User: The target is a tail protein from Selenomonadaceae, possibly just one domain of it: MSNKYITKMGDTWDLIAFEQLGSCKYVSLLINENKDYCDTAIFSAGVTLSIPTITEKTKVENLPPWKRKQ

The starting design is an 81-residue minibinder: SRRREEYERLAEQFGDLLEYLEYVERLYEGMPSEKLRNLRDRIEERLRIAEERYRGMPGFEEFRELLRAKIELIDRLLRRQ

A model of the two together, with the target as the first chain:
């Protein structure tokens, strides 16, 4: 069961990863859990995101959306 | 080869985050200049706040350098307009 985070006006992926996961290096994991919003440059307030559990980050097989561009 | 050498330096500094920065640049390339300037201002404010709140914490230095890199790429985009 992943935690939920409700965005604030002006949030970005790296900021959320840093504040919620402890490091911006987890940004691709965060985006992979929330692929419907992958193209969001700046969040509005009130978007509900799933925050992944870091202890399950042992594989890098899942590609973030930017690696799937043709 | 100048471009290749710069890429290799950035890859050493940022690792997997370099690919994220490239993705971010693609998102920003589609934004009007006014929105880019507003975003740049927000990032600078975020950097100032983060230095005050998170200095010394694990992961802060990496986040700070990432924000500086985002400011730099925005400045490059604005110069090309």
């Amino acid at each position: 069961m992943s935690n939920k985070y409700i965005t604030k006006m002006g949030d970005t992926w790296d900021l959320i990863a840093f504040e919620q996961l402890g490091s911006c290096k987890y940004v691709s994991l965060l985006i992979n859990e929330n692929k419907d919003y992958c193209d969001t440059a700046i969040f509005s307030a009130g978007v509900t995101l799933s925050i992944p559990t870091i202890t399950e980050k042992t594989k890098v097989e899942n590609l973030p959306p930017w690696k799937r561009k043709q | 080869s100048r471009r290749r050498e710069e890429y290799e330096r950035l890859a050493e500094q940022f690792g997997d985050l370099l690919e994220y920065l490239e993705y971010v640049e693609r998102l920003y390339e589609g934004m009007p200049s006014e929105k880019l300037r507003n975003l740049r201002d927000r990032i600078e404010e975020r950097l100032r706040i983060a230095e005050e709140r998170y200095r010394g914490m694990p992961g802060f230095e990496e986040f700070r350098e990432l924000l500086r890199a985002k400011i730099e790429l925005i400045d490059r985009l604005l110069r090309r307009q």

Where does it sit?

Advisor: Its second, third and fourth helices lie across a patch of target helices and loops. The patch offers nonpolar side chains such as W13, L15, F18, C24, A41 and I42, interspersed with the acidic D14, E19 and D39. All structures and outcomes here come from computer prediction, and none is measured in an experiment.

User: What happens with E62->G and K70->N, both in the binder's helix 4?

Advisor: The pair is predicted to weaken binding severely. Binder E62 hydrogen-bonds to target S23 and rests against C24, while binder K70 forms a salt bridge with target D14. After the swaps, the complex has no reliable pose. Losing both polar links could explain this, and glycine may also loosen the helix, but the two swaps cannot be judged separately. The starting design remains the current lead.

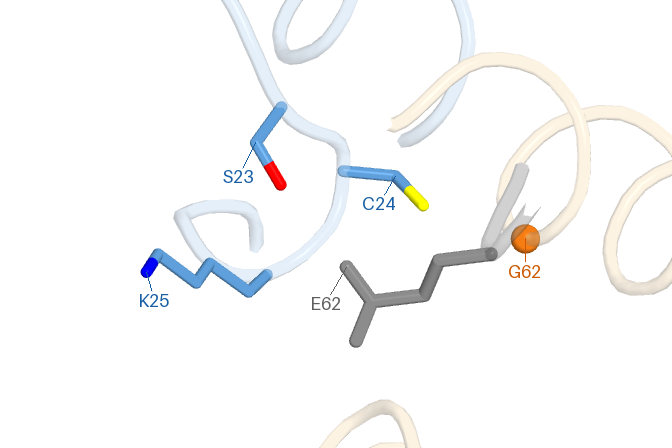
E62->G near target S23, C24 and K25, with the old side chain in gray, the new one in orange and target residues in blue. In every panel, a dashed line is a polar contact in that particular model; only those that persist from model to model count as bonds in the text.

User: How about E8->L in helix 1?

Advisor: Predicted binding is improved, and this becomes the current lead. Neither glutamate nor leucine makes lasting contact with the target in this comparison, so the contacts leave the gain unexplained. Leucine may help by stabilizing the binder's helix.

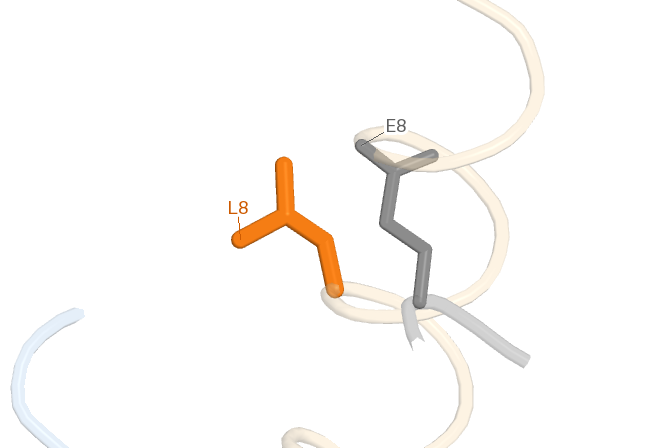
E8->L, with the old binder overlaid on the new pose and no target residue near enough to draw.

User: And R42->H in helix 3?

Advisor: It is predicted to be neutral and is not kept. The arginine only grazes target G10, whereas histidine hydrogen-bonds to the G10 backbone and packs against G10 and I42. Meanwhile, binder R46 loses its own bond to that backbone and its contact with target L15, so the gains and losses may cancel.

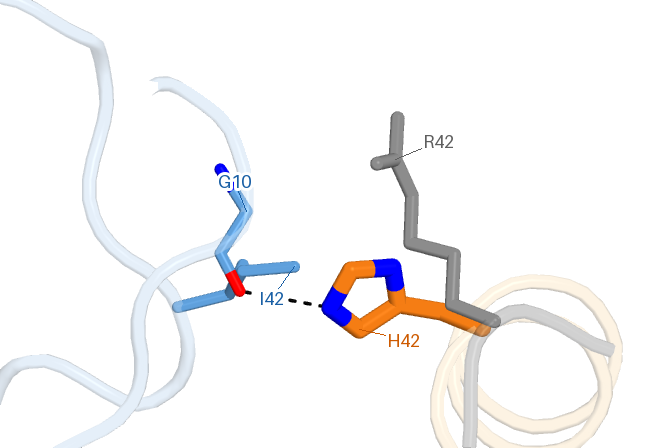
R42->H beside target G10 and I42.

User: What does a round of L27->I, K35->R and F63->L do?

Advisor: Predicted binding is essentially unchanged, so the current lead stands. At binder position 27 in helix 2, isoleucine keeps target D39 but lets go of A41. Position 35 in helix 3 stays off the interface. In helix 4, L63 covers the same target residues as the phenylalanine, D14, L15, F18 and C24, suggesting that this largely nonpolar patch does not require an aromatic ring.

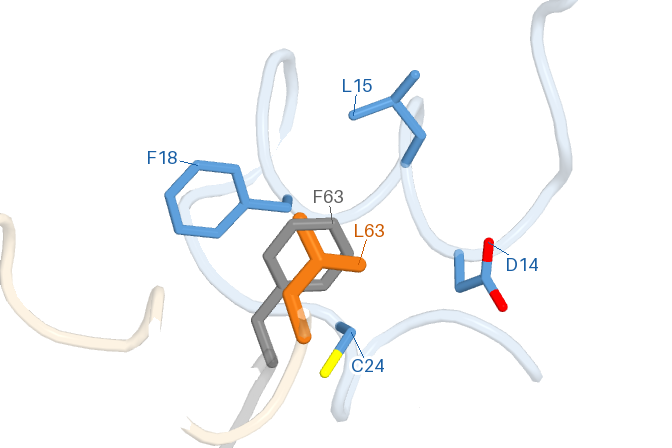
F63->L among target D14, L15, F18 and C24.

User: What about Y23->F in helix 2 with L66->S in helix 4?

Advisor: Together they are predicted to impair binding and are dropped. Binder Y23 hydrogen-bonds to the backbone of target C38. Phenylalanine, lacking the hydroxyl, only packs against target C38 and W66. Binder S66 gains a hydrogen bond to target D14 but gives up leucine's contact with C24, and binder Y20 loses its hydrogen bonds to D14. Either swap could be responsible.

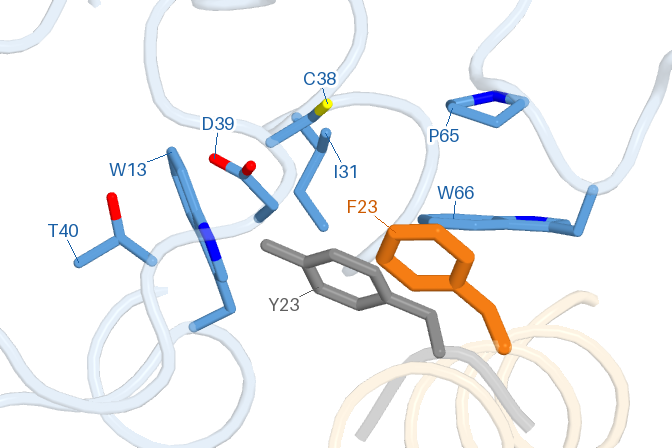
Y23->F with target residues including W13, I31, C38, D39 and W66.

User: How do A11->S and E12->L in helix 1 fare alongside Y28->F in helix 2?

Advisor: Predicted affinity decreases, and none is carried forward from this round. Binder positions 11 and 12 have no stable target contact before or after. Y28 leans on target A41, a contact that F28 lacks here, and binder Y20 again loses its hydrogen bonds to target D14. Those losses may matter, though they cannot be traced to one swap.

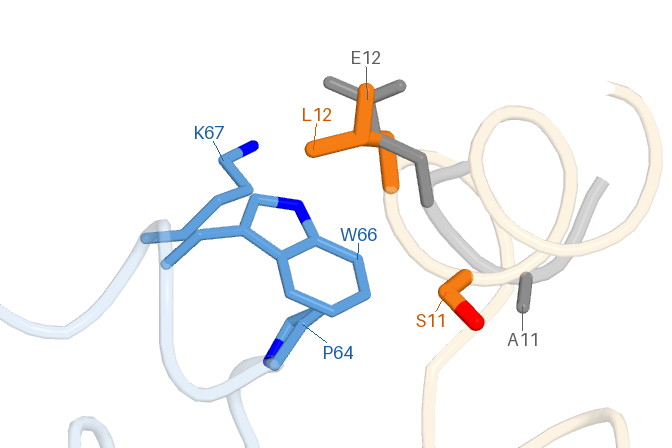
E12->L and A11->S, with target P64, W66 and K67.

User: What comes of E12->D together with L17->E and Y20->W in helix 2?

Advisor: This set is predicted to be strongly deleterious and is discarded. Binder Y20 nestles among target W13, D14, V27 and I31, hydrogen-bonding to both the side chain and backbone of D14. Tryptophan keeps much of this but loses I31 and the backbone bond. Binder L17 lies against target C24 and K25, while E17 merely brushes C24. Binder D12 gains a hydrogen bond to target N32. A bulkier ring and a new charge nearby plausibly disturb the fit, but their shares are unknown.

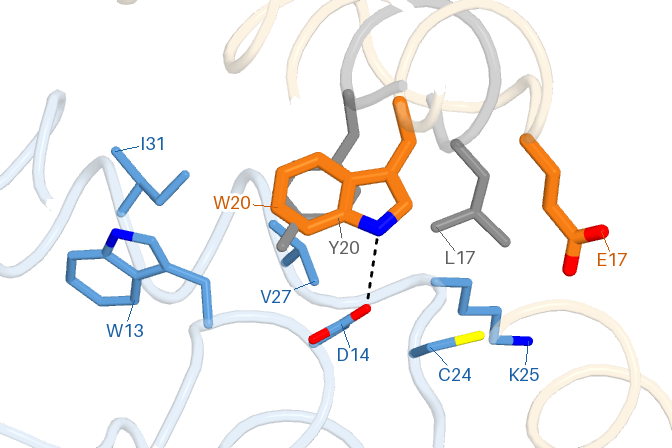
Y20->W and L17->E near target W13, D14, C24, K25, V27 and I31.

User: And R46->I in helix 3, with E62->I and L67->M in helix 4?

Advisor: Predicted binding is reduced, leaving the current lead in place. Binder I46 still touches target L15 but cannot make arginine's hydrogen bond to the G10 backbone. Binder I62 loses the bond to target S23 and most of the contact with C24, while M67 settles closer to target D14. Replacing two hydrogen-bonding side chains with nonpolar ones may cost more than that packing returns.

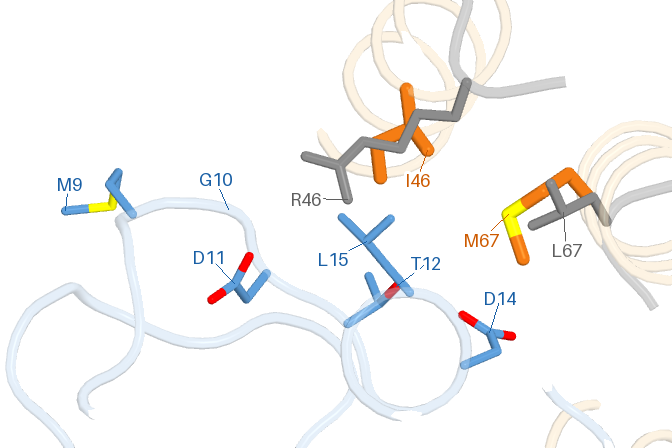
R46->I and L67->M beside target M9, G10, D11, T12, D14 and L15.

User: What about F14->I in the loop after helix 1, L39->A in helix 3, and F63->L?

Advisor: The trio is predicted to strengthen binding, and all three enter the current lead. Binder position 14 has no settled target contact with either residue in this round. A39 still touches target I42, and L63 keeps target D14, L15 and F18 but not C24. Elsewhere, binder R42 gains target M9 and I42, and binder I43 gains T12. Smaller side chains may let helix 3 sit closer, although no swap earns individual credit. The gain comes even though binder E62 loses its bond to target S23, so that bond appears dispensable.

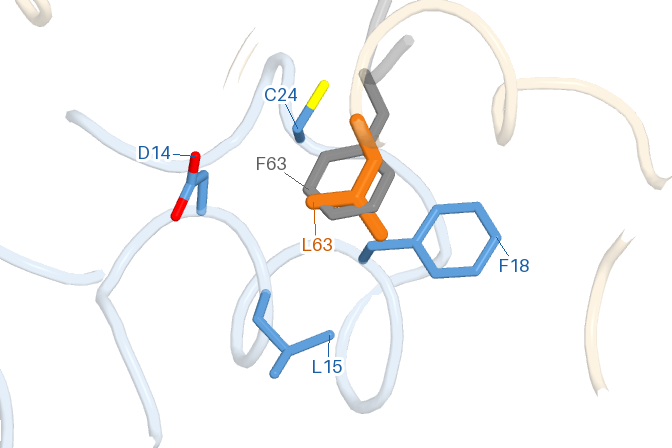
F63->L against target D14, L15, F18 and C24.

User: What happens when L27->I and Y28->F are paired on this background?

Advisor: Predicted affinity increases, making this the current lead. The local partners stay the same, with binder I27 on target D39 and A41, and binder F28 on A41. The new contacts lie elsewhere: binder R4 and Y7 reach target C38, and binder Y23 meets I31. A subtle repacking may bring helix 1 against the target. Both swaps appeared earlier in sets that gave no gain, which shows how little a combined result says about each member.

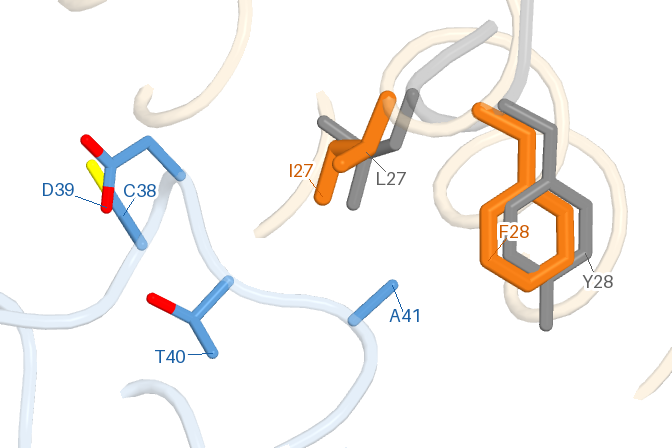
L27->I and Y28->F beside target C38, D39, T40 and A41.

User: How does the binder respond to I43->V and R46->E in helix 3, plus L67->F?

Advisor: They are predicted to weaken binding and are not adopted. In the current lead, R46 forms salt bridges with target D11 and E19, hydrogen-bonds to the M9 backbone, and packs against G10 and L15. Glutamate keeps only G10 and brings negative charge to an acidic area. The shorter binder V43 loses target T12 and nearly loses I42, while binder F67 picks up target L15. The charge reversal is a likely contributor, though it is not tested alone.

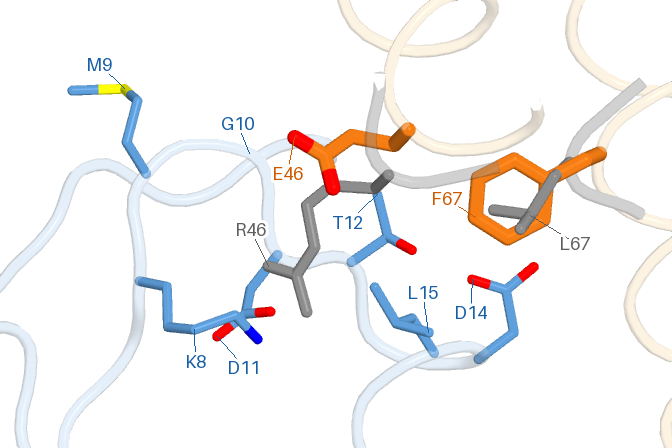
R46->E and L67->F with target residues including M9, G10, D11, T12 and L15.

User: What about I14->L by itself?

Advisor: It is predicted to be deleterious, so isoleucine stays. In the current lead, I14 rests against target S28 and hydrogen-bonds to it through the binder's backbone. Leucine holds neither contact, and binder R4 and Y7 lose target C38. The two side chains are isomers, so shape seems to matter: isoleucine's branch near the backbone may help position the loop and helix 1.

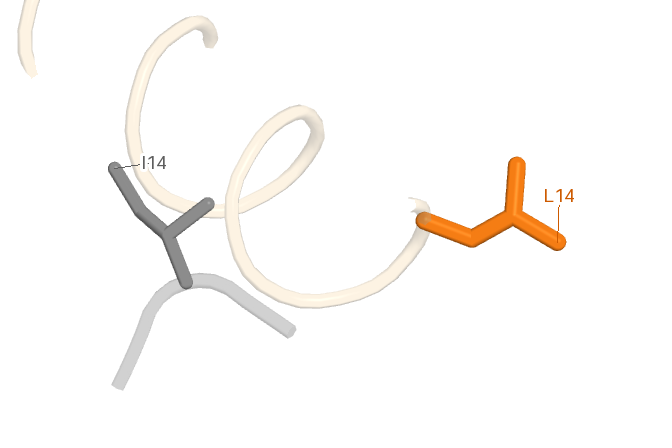
I14->L, with the old binder superimposed on the new pose and no target residue close enough to show.

User: And Y54->N in helix 3 with L63->I?

Advisor: Predicted binding is reduced, and the pair is set aside. Binder N54 preserves tyrosine's hydrogen bond to target E19 and its contact with F18, but no longer packs against E19. Binder I63 keeps target D14, L15 and F18 while losing C24, which L63 touches in the current lead. Some helix 1 contacts also disappear. Thinner packing around target F18 and C24 is a plausible cause, with either swap potentially involved.

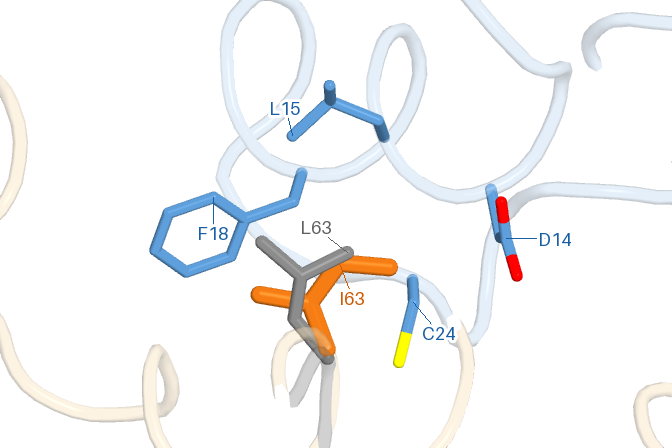
L63->I among target D14, L15, F18 and C24.

User: What does I27->R do?

Advisor: This swap is predicted to impair binding, so the current lead keeps I27. Arginine might seem a natural partner for target D39, yet it forms no salt bridge and loses that contact, retaining only A41. Binder R4 and Y7 also come away from target C38. A compact nonpolar side chain appears to suit this spot better than a long charged one.

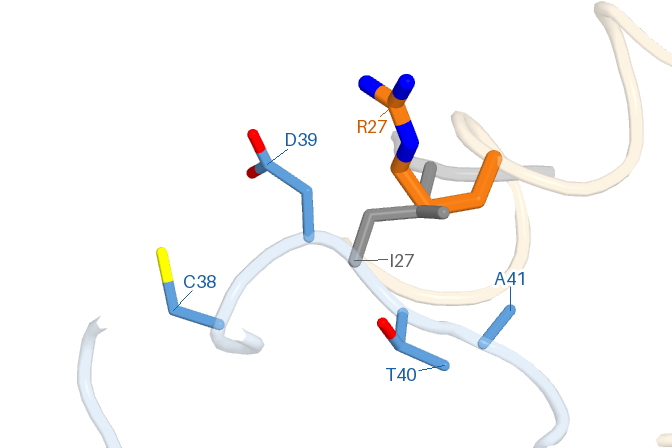
I27->R near target C38, D39, T40 and A41.

User: How about L17->V?

Advisor: Predicted affinity stays about the same, and leucine is retained. Binder L17 touches target C24, which the shorter valine no longer reliably reaches. That contact seems to contribute little in this design.

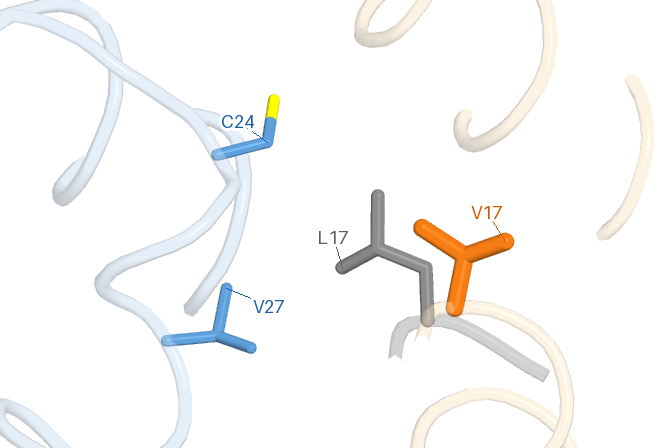
L17->V near target C24 and V27.

User: And P58->E, in the loop between helices 3 and 4?

Advisor: The change is predicted to be neutral and is not carried forward. Both proline and glutamate only skim target F18, consistent with a tolerant position at the interface's edge.

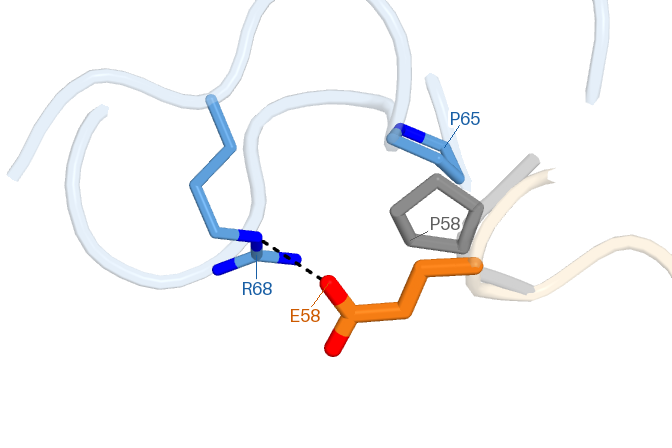
P58->E with target P65 and R68, the old binder overlaid on the new pose.

User: What happens with L66->K?

Advisor: Predicted affinity decreases, and the current lead is unchanged. Lysine touches target D14 and C24, just as leucine does, without forming a salt bridge. Farther away, binder E12 loses its salt bridge to target K35 and binder I14 its packing against S28. The local contacts do not explain the decline, though a preference for a nonpolar residue would also fit the earlier round containing L66->S.

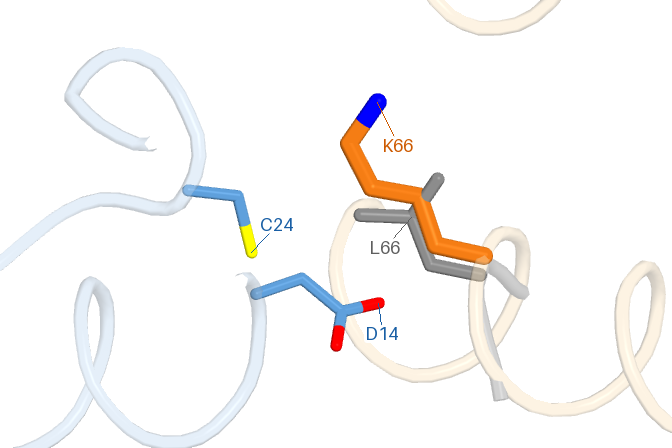
L66->K beside target D14 and C24.

User: Which design comes out best overall?

Advisor: The best carries E8->L, F14->I, L27->I, Y28->F, L39->A and F63->L: SRRREEYLRLAEQIGDLLEYLEYVERIFEGMPSEKLRNARDRIEERLRIAEERYRGMPGFEELRELLRAKIELIDRLLRRQ

Its predicted binding is far better than the starting design's, and its interface is modelled with confidence. Helix 1 now takes part, with binder L8 lying against target K35 and C38.

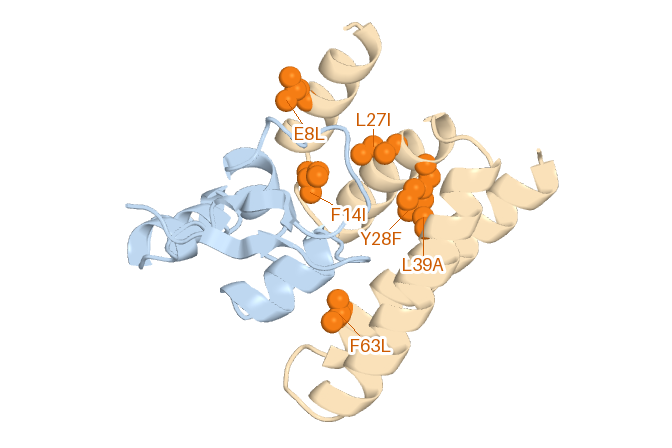
The whole final complex, with the target in pale blue, the binder in pale orange and side chains that differ from the start as orange spheres.

User: So what does this target want from a binder?

Advisor: The predictions favor modest-sized nonpolar side chains flanked by well-placed polar ones. Single swaps give the clearest evidence, supporting leucine at binder positions 8 and 66 and isoleucine at 14 and 27, which meet target C38, C24, S28 and A41, respectively.

Combined swaps and modelled contacts support keeping binder Y20 and K70 on target D14, Y23 on the C38 backbone, R46 between D11 and E19, and Y54 on F18 and E19. They also favor binder L63 over target L15 and F18, F28 against A41, and A39 and I43 around target I42.

Binder positions 17, 42 and 58 tolerate at least one alternative. The predictions argue against positive charge at 27 or 66 despite the nearby target aspartates, against leucine at 14, and, less certainly, against enlarging Y20, shrinking Y54 or removing the positive charge at 46 or 70.